Substitutions in a nanobody against a CAP-Gly domain

Target, a CAP-Gly domain-containing protein from Protostomia: MSGQGSKAGTLKYRGTTEFAPGDWCGVELDEPVGKNDGSVEGVRYFKCEPKFGLFAPAHKLSKSPSSRRPSTMSDPPAAWICP

Starting nanobody: EVQLVESGGGLVQPGGSLRLSCAASGRTSGIYLMAWFRQAPGQEREFVAGISWSRRRILYADSVRGRFTNSRDNSKNTLYLQMNSLRAEDTAVYYCAADDEASNSDDYTPDDFEYWGQGTLVTVSS

This is the structural model for those sequences.
């Protein structure tokens, strides 16, 4: 992370990737401050509009306070924050 | 935490060659992008070259394309910059930078990188 402000969005992917080792999270951000469209180096993990996608190591993501109250347990997490 | 340590800087004549190294240590498994930046006195830090973990994305500033070769050895967590046909305008402190966000971008600024080395001085002079 560059360390500039919080970036919030919805978790769309969790797991291993082809672009780097480790445990990765793909997030569709609420604002166009991301770095991809859900794909990296030609491999698609999820789909979103350009600049709304972000991949970061899983250990850097956290649930926002608003995600503490999802509507039901079956709903996807409402928000995730990269530090 | 990731630490970056550059080495290989020095004094070289115009037309000469120099190879820089940057050793990464710490939590390196999440590092996607590594890059070289440089800064001459009175100038802003400028992008020189970048390379993704997969090495399928290798980028160069126009001013160094064809003269510099950026590479990385993931088994040693080390980034290299081979600088050939050096010119006086290549004189600068060269910085290693790294970041853990995966990107398809072709343009990078210092704000795109979380981790930085202390720099190594390259002087190109007669």
């Amino acid at each position: 992370m560059s360390g500039q402000g919080s970036k919030a969005g919805t978790l769309k992917y969790r797991g291993t990737t082809e672009f780097a080792p480790g445990d990765w999270c793909g997030v569709e951000l609420d604002e166009p401050v991301g770095k991809n469209d859900g794909s990296v180096e030609g491999v698609r993990y999820f789909k979103c509009e350009p600049k709304f996608g972000l991949f970061a190591p899983a250990h850097k993501l956290s649930k926002s306070p608003s995600s503490r109250r999802p509507s039901t347990m079956s709903d996807p997490p409402a928000a995730w924050i990269c530090p | 935490e990731v630490q970056l340590v550059e080495s290989g800087g020095g004094l070289v004549q115009p037309g000469g060659s120099l190879r820089l190294s940057c050793a990464a240590s710490g939590r390196t498994s999440g590092i996607y992008l590594m890059a070289w930046f440089r800064q001459a006195p009175g100038q802003e830090r400028e992008f020189v070259a970048g390379i993704s973990w997969s090495r399928r994305r290798i980028l160069y500033a126009d001013s160094v394309r064809g003269r510099f070769t950026n590479s990385r050895d993931n088994s040693k967590n080390t980034l290299y910059l081979q600088m050939n046909s050096l010119r006086a305008e290549d004189t600068a402190v060269y910085y290693c930078a790294a970041d853990d966000e995966a990107s398809n971008s072709d343009d990078y600024t210092p704000d795109d990188f979380e981790y930085w080395g202390q720099g190594t001085l390259v002087t190109v002079s007669s």

The site combined nonpolar target residues (F19, P21, W24, V40, L54, F55, P57) with charged ones (K7, E18, K35, E41, K60). The binder's CDR1 and CDR2 gathered around target E41 and F19 to P21, while CDR3 ran along the target's K35 loop and reached K60. Numbering is sequential along each chain and follows no antibody scheme. All structures and effects below were computed from modelled interfaces, not measured. The starting nanobody was the first working design.

1. When introduced into CDR3, S103->T had no appreciable effect on predicted binding. Serine rested against target K35, and threonine did the same, its extra methyl finding no new partner. The working design kept serine.

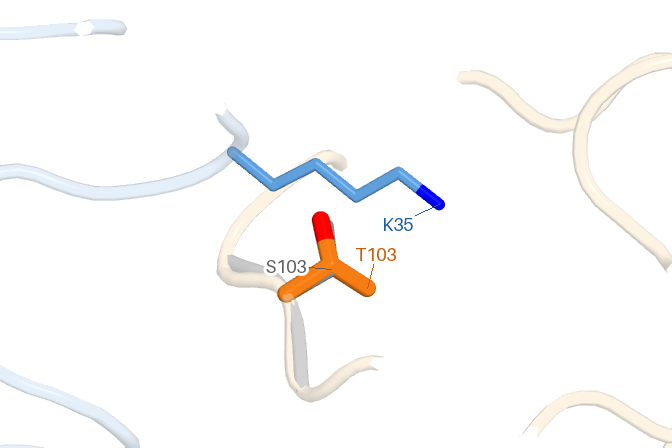
S103->T beside target K35, with the old side chain gray, the new one orange and target residues blue. Dashes in these pictures mark polar contacts in a single prediction; some don't hold up in repeat predictions, and the text doesn't count them.

2. A102->V, in CDR3, brought a decline in predicted affinity. Alanine touched target F19 and V40 while its backbone hydrogen bonded to N36 and F55. Valine added side-chain contact with W24 and F55 but lost the backbone bond to F55. Binder N104 also lost its bond to target E41, and binder D112 replaced D99 as a partner for target K35. The branched side chain probably pushed the loop out of its seat, so alanine stayed.

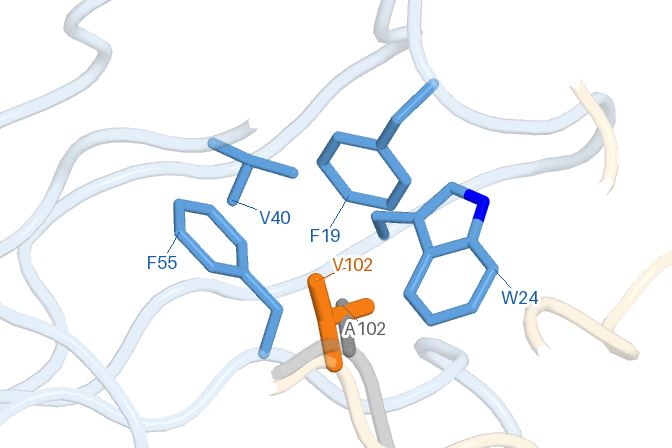
A102->V among target F19, W24, V40 and F55.

3. With D100->F in CDR3, the modelled interface bound better. Aspartate had lain against target P57 and K60, forming a salt bridge with the lysine. Phenylalanine kept the P57 contact and gave up the bridge. Elsewhere, binder R27 lost its hydrogen bond to target H59, and binder D112 took over from D99 at target K35. An aromatic face against a proline ring was plausibly worth more than the charge pair. F100 joined the working design.

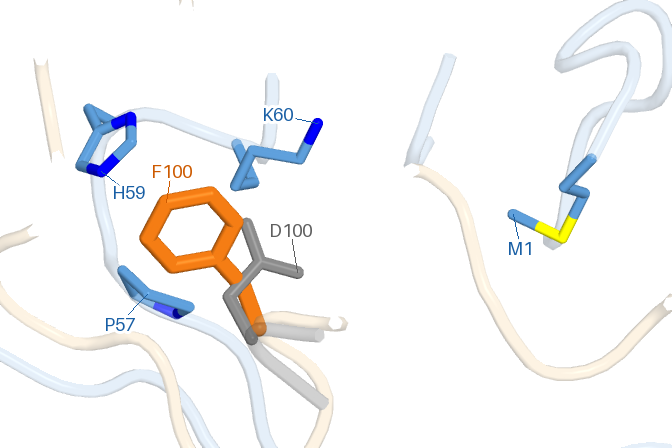
D100->F with target M1, P57, H59 and K60.

4. S52->T, in CDR2, appeared inconsequential for predicted binding. Either hydroxyl could hydrogen bond to target E41, so the chemistry was conserved. Binder R56 lost a bond to the backbone of target E18 at no evident cost. Serine was retained.

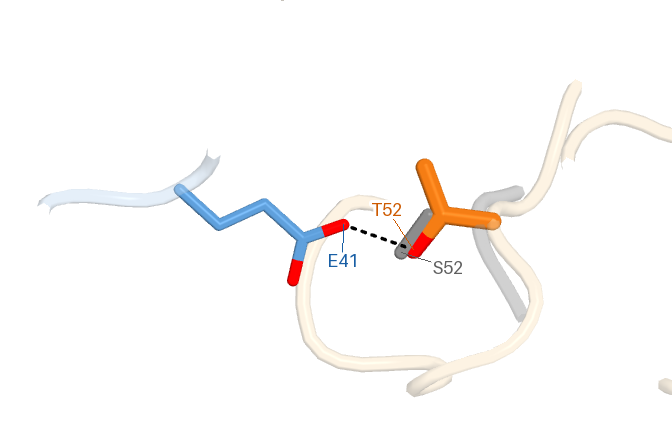
S52->T next to target E41.

5. Set against the working design, the CDR1 variant Y32->K was predicted to be far inferior. Tyrosine had leaned on target F19 and E41 and hydrogen bonded to the glutamate. The lysine variant could not be placed reliably on the target, so its contacts were unknown. Lysine might seem a natural partner for E41, but a flexible, charged chain was presumably a poor replacement for the ring beside F19. The substitution was dropped.

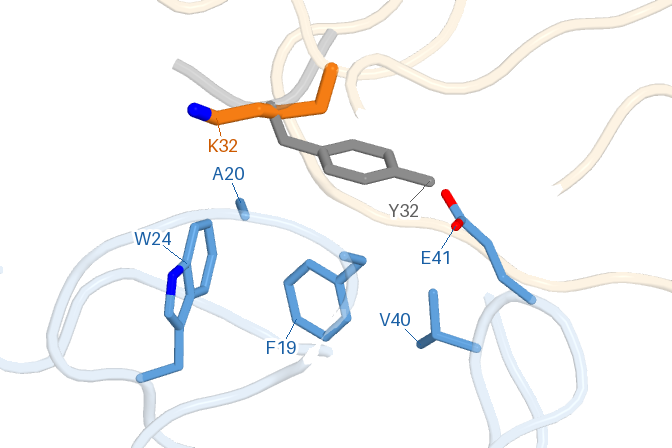
Y32->K with target F19, A20, W24, V40 and E41.

6. Taken alone, Y32->V was expected to bind much less tightly than the working design. Valine touched target F19 and W24 but no longer met E41, and binder A102 lost its backbone bond to target F55. Binder D99 and E101 regained salt bridges to target K35 as D112 lost its own, which did not compensate. Together with the lysine result, this suggested that the position needed tyrosine's combination of ring, reach and hydroxyl. Y32 stayed.

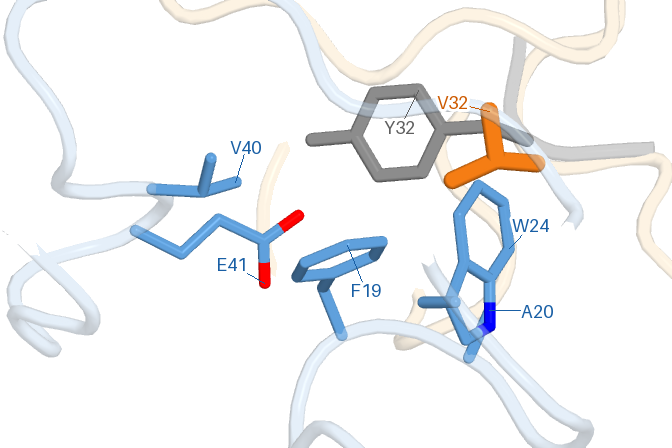
Y32->V with target F19, A20, W24, V40 and E41.

7. Introducing S103->G in CDR3 improved predicted binding. Where serine had pressed against target K35, glycine only grazed K35, N36 and V40. Binder D99 and E101 regained their salt bridges to K35, displacing D112. Removing the side chain may have given the lysine room or let the loop bend more comfortably, neither of which threonine would have offered. G103 was carried forward alongside F100.

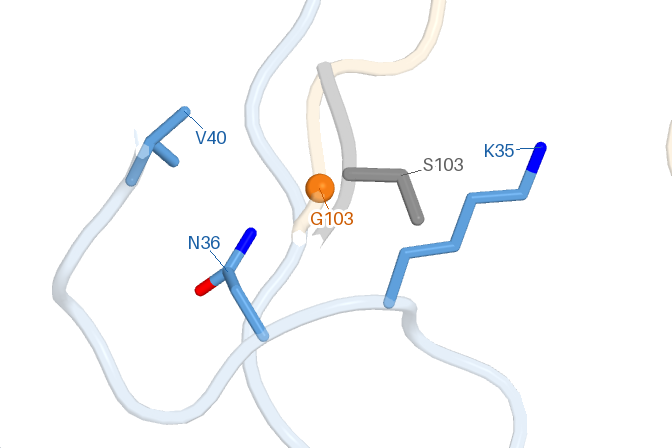
S103->G near target K35, N36 and V40.

8. G30->P, in CDR1, produced no real departure in predicted affinity. Glycine had skimmed target W24 and P57, whereas proline settled against P21. Binder S29 gained contact with target P57 and binder Y32 with target V40, but binder R27 and F100 moved off target H59. The gains and losses seemed to cancel, and glycine remained.

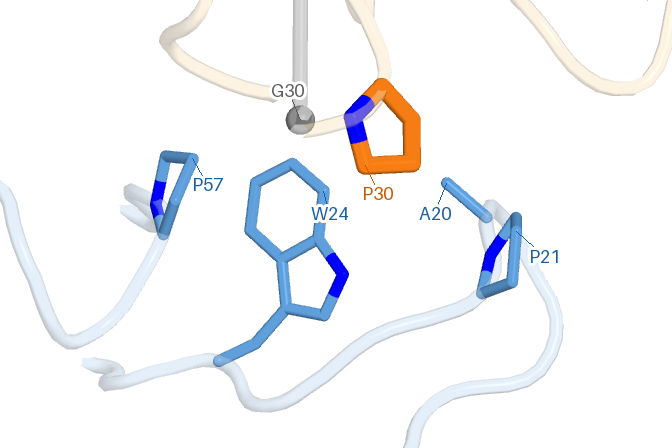
G30->P with target A20, P21, W24 and P57.

9. With D111->K in CDR3, the modelled interface bound no differently. Neither aspartate nor lysine made lasting contact with the target, which probably explained why even a charge reversal went unnoticed. The working design was unchanged.

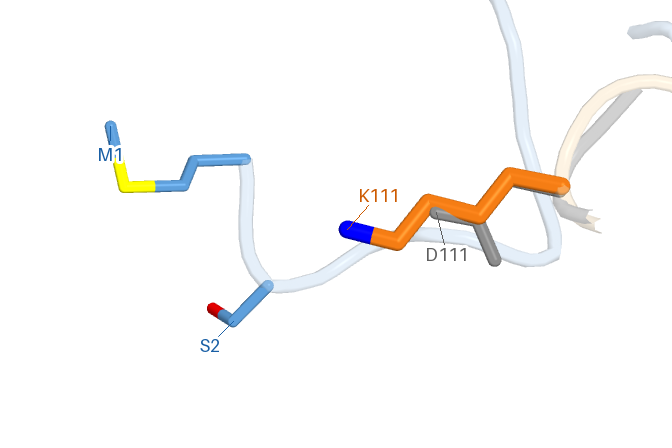
D111->K with target M1 and S2.

10. D111->W appeared neutral for predicted binding. Unlike aspartate, tryptophan was able to lie against target M1. Chain ends are often mobile, so this contact may have offered little to hold on to. It was not adopted.

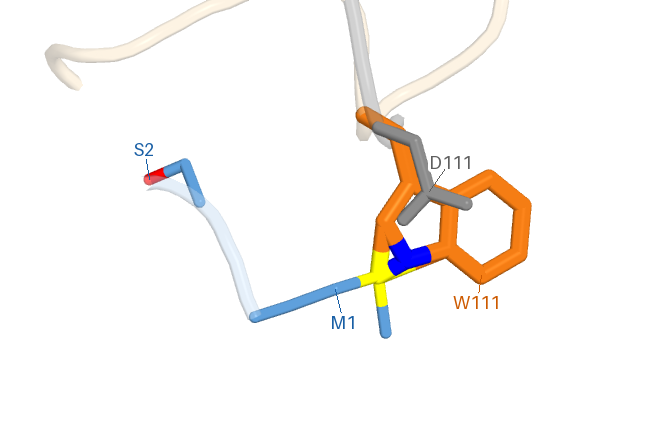
D111->W with target M1 and S2.

11. The D111->Q variant was indistinguishable from the working design in predicted binding. Glutamine only brushed target M1. Acidic, basic, aromatic and neutral polar side chains had now fared alike here, pointing to a position outside the effective interface. Aspartate stayed.

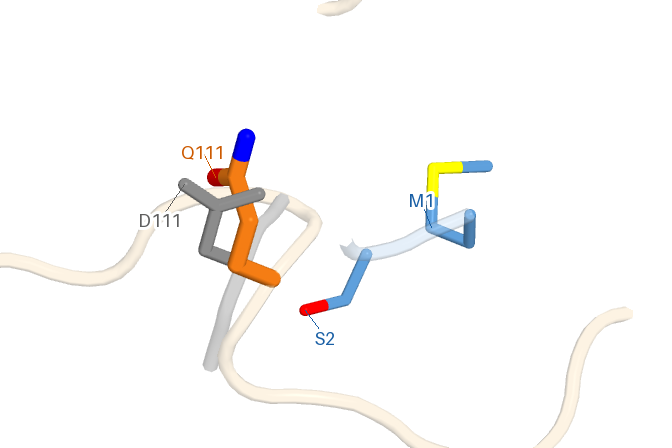
D111->Q with target M1 and S2.

12. On its own, S54->K in CDR2 was expected to bind about as tightly as the working design. Serine had hydrogen bonded to target E41. Lysine instead touched target F19 and engaged E18 through a salt bridge and a backbone hydrogen bond, while binder R56 swapped its backbone bond to E18 for a salt bridge. Binder S29 and F100 lost contacts with target H59. This looked like an even trade between acidic partners, and serine was kept.

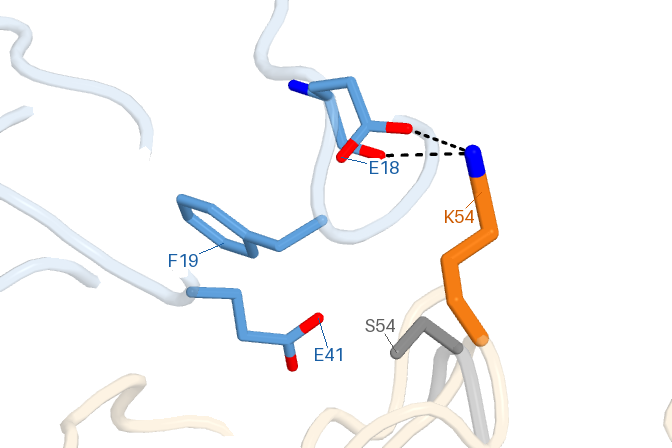
S54->K with target E18, F19 and E41.

13. Introducing F100->L in CDR3 impaired predicted binding. In the working design, phenylalanine by now spanned target P57, H59 and K60. Leucine reached only P57 and K60, and binder S29 lost its backbone bond to H59. Since phenylalanine had outdone both aspartate and leucine, a broad, flat ring seemed to suit this patch better than either a charge or a smaller nonpolar group. F100 remained.

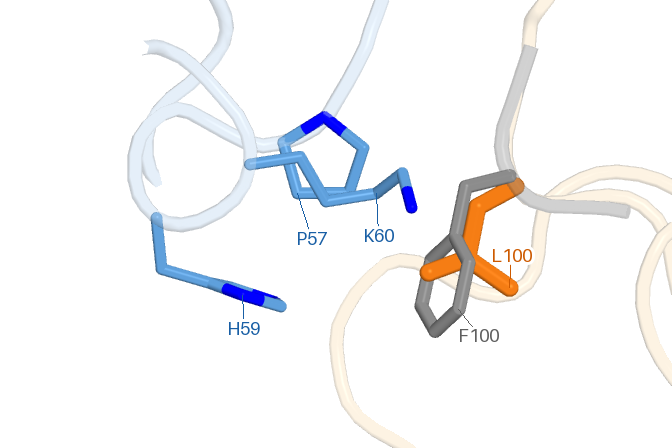
F100->L with target P57, H59 and K60.

14. F113->L, in CDR3, left predicted affinity essentially where it was. Neither side chain engaged the target consistently, so the same exchange that mattered at position 100 had no contact to disturb here. The working design kept phenylalanine.

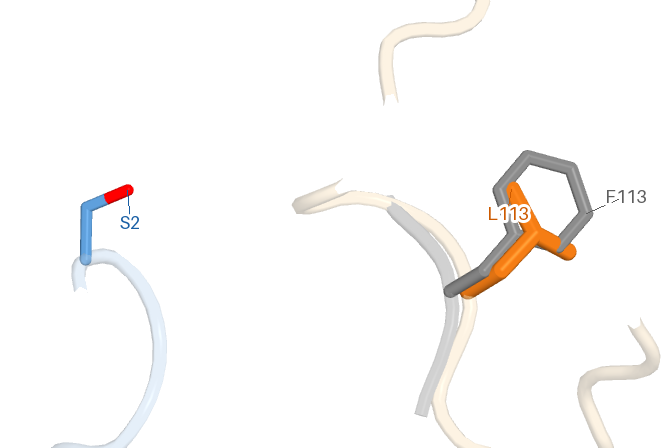
F113->L with target S2.

15. With D99->R in CDR3, the modelled interface bound worse. Aspartate had formed a salt bridge with target K35, whereas arginine put a positive charge right against it. Binder E101 also lost its hold on K35, and new bonds to that residue from binder S105 and D112 did not make up the difference. The D99 bridge had been lost in trial 3 without a net penalty, so repulsion and the disturbance of E101 were the likelier causes. Aspartate stayed.

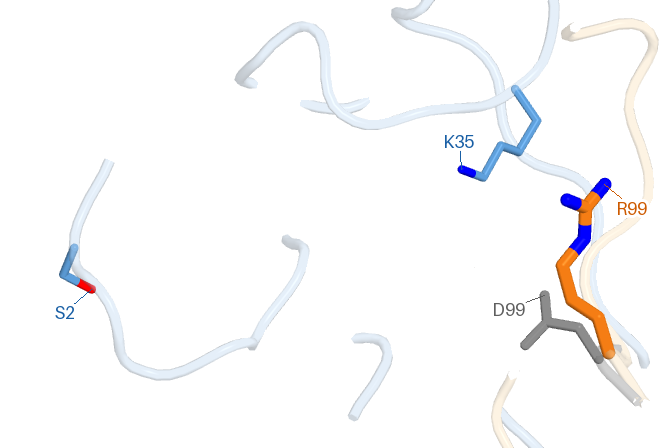
D99->R with target S2 and K35.

16. G103->N, in CDR3, appeared detrimental to predicted binding. Asparagine put a side chain back against target K35, which glycine had hardly touched, and binder S29 lost its backbone bond to target H59. Serine, threonine and asparagine had all leaned on the lysine, consistent with this spot being best left without a side chain. Glycine was retained.

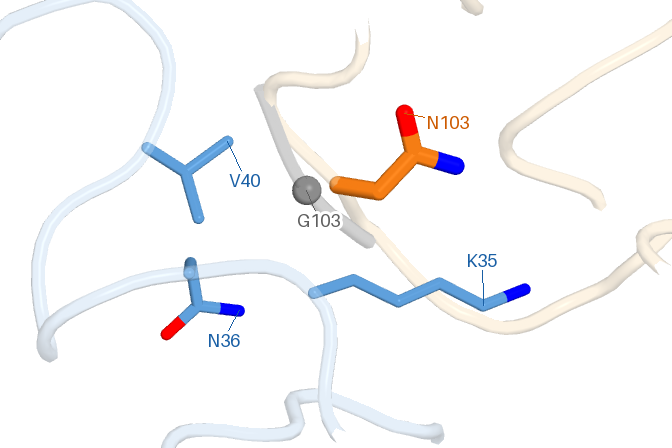
G103->N near target K35, N36 and V40.

17. Compared with the working design, the CDR3 variant E114->Q was predicted to be superior. Glutamate had formed a salt bridge with target K60, while glutamine gave this up and made only glancing contact with target K35. Binder D112 came to rest against K35, and binder F100 left target H59. These contacts did not clearly explain the gain, though removing a charge from a very acidic loop may have helped it settle. Q114 was carried forward.

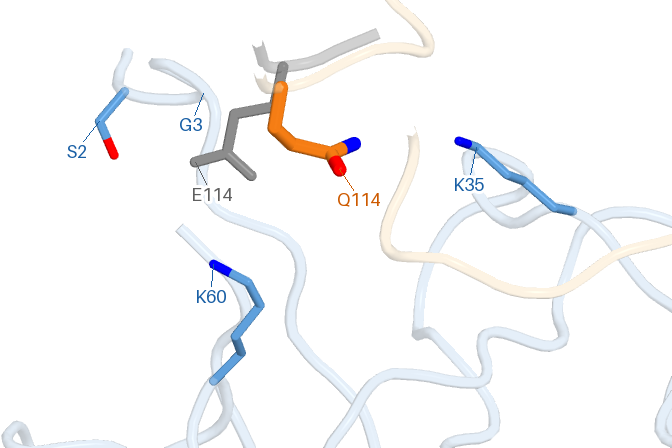
E114->Q with target S2, G3, K35 and K60.

The best design overall combined D100->F, S103->G and E114->Q. It was predicted to bind far better than the starting nanobody, with a confidently modelled interface.

Final nanobody: EVQLVESGGGLVQPGGSLRLSCAASGRTSGIYLMAWFRQAPGQEREFVAGISWSRRRILYADSVRGRFTNSRDNSKNTLYLQMNSLRAEDTAVYYCAADFEAGNSDDYTPDDFQYWGQGTLVTVSS

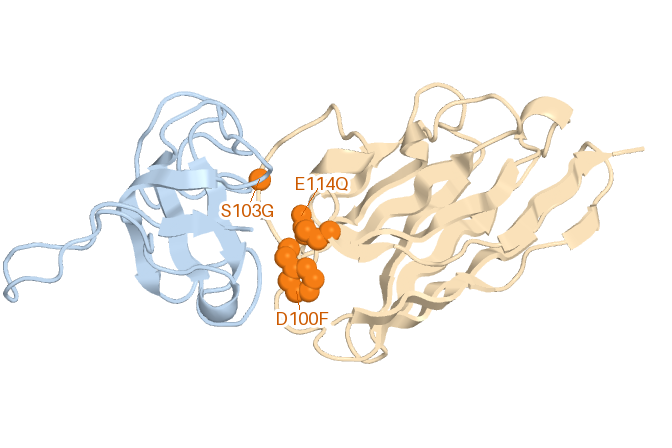
The whole final complex, with the target pale blue, the binder pale orange and side chains that differ from the start as orange spheres.

For this target, the predictions favored tyrosine at binder position 32, bridging target F19, V40 and E41, and an aromatic ring at binder position 100, over target P57 and K60. They also favored a compact CDR3 tip, with alanine at 102 and glycine at 103, in which binder A102 and N104 hydrogen bonded to the target's K35 loop and A102 also paired with the F55 backbone. In the final model, binder S52, S54 and R56 surrounded target E41 with polar groups, and binder W53 covered target A20 and P21. Binder positions 30, 52, 54, 111 and 113 tolerated the substitutions tried.

The target's lysines called for different treatment. K35 was held by acidic side chains at binder positions 99 and 101, with E101 also reaching target K7. K60 did not appear to need an acidic partner: predicted binding improved when the acid at either 100 or 114 was replaced, and binder Y115 hydrogen bonded to it in the final model. The predictions argued against a positive charge beside target K35, added bulk at binder positions 102 and 103, and replacing the rings at 32 and 100 with aliphatic or charged side chains.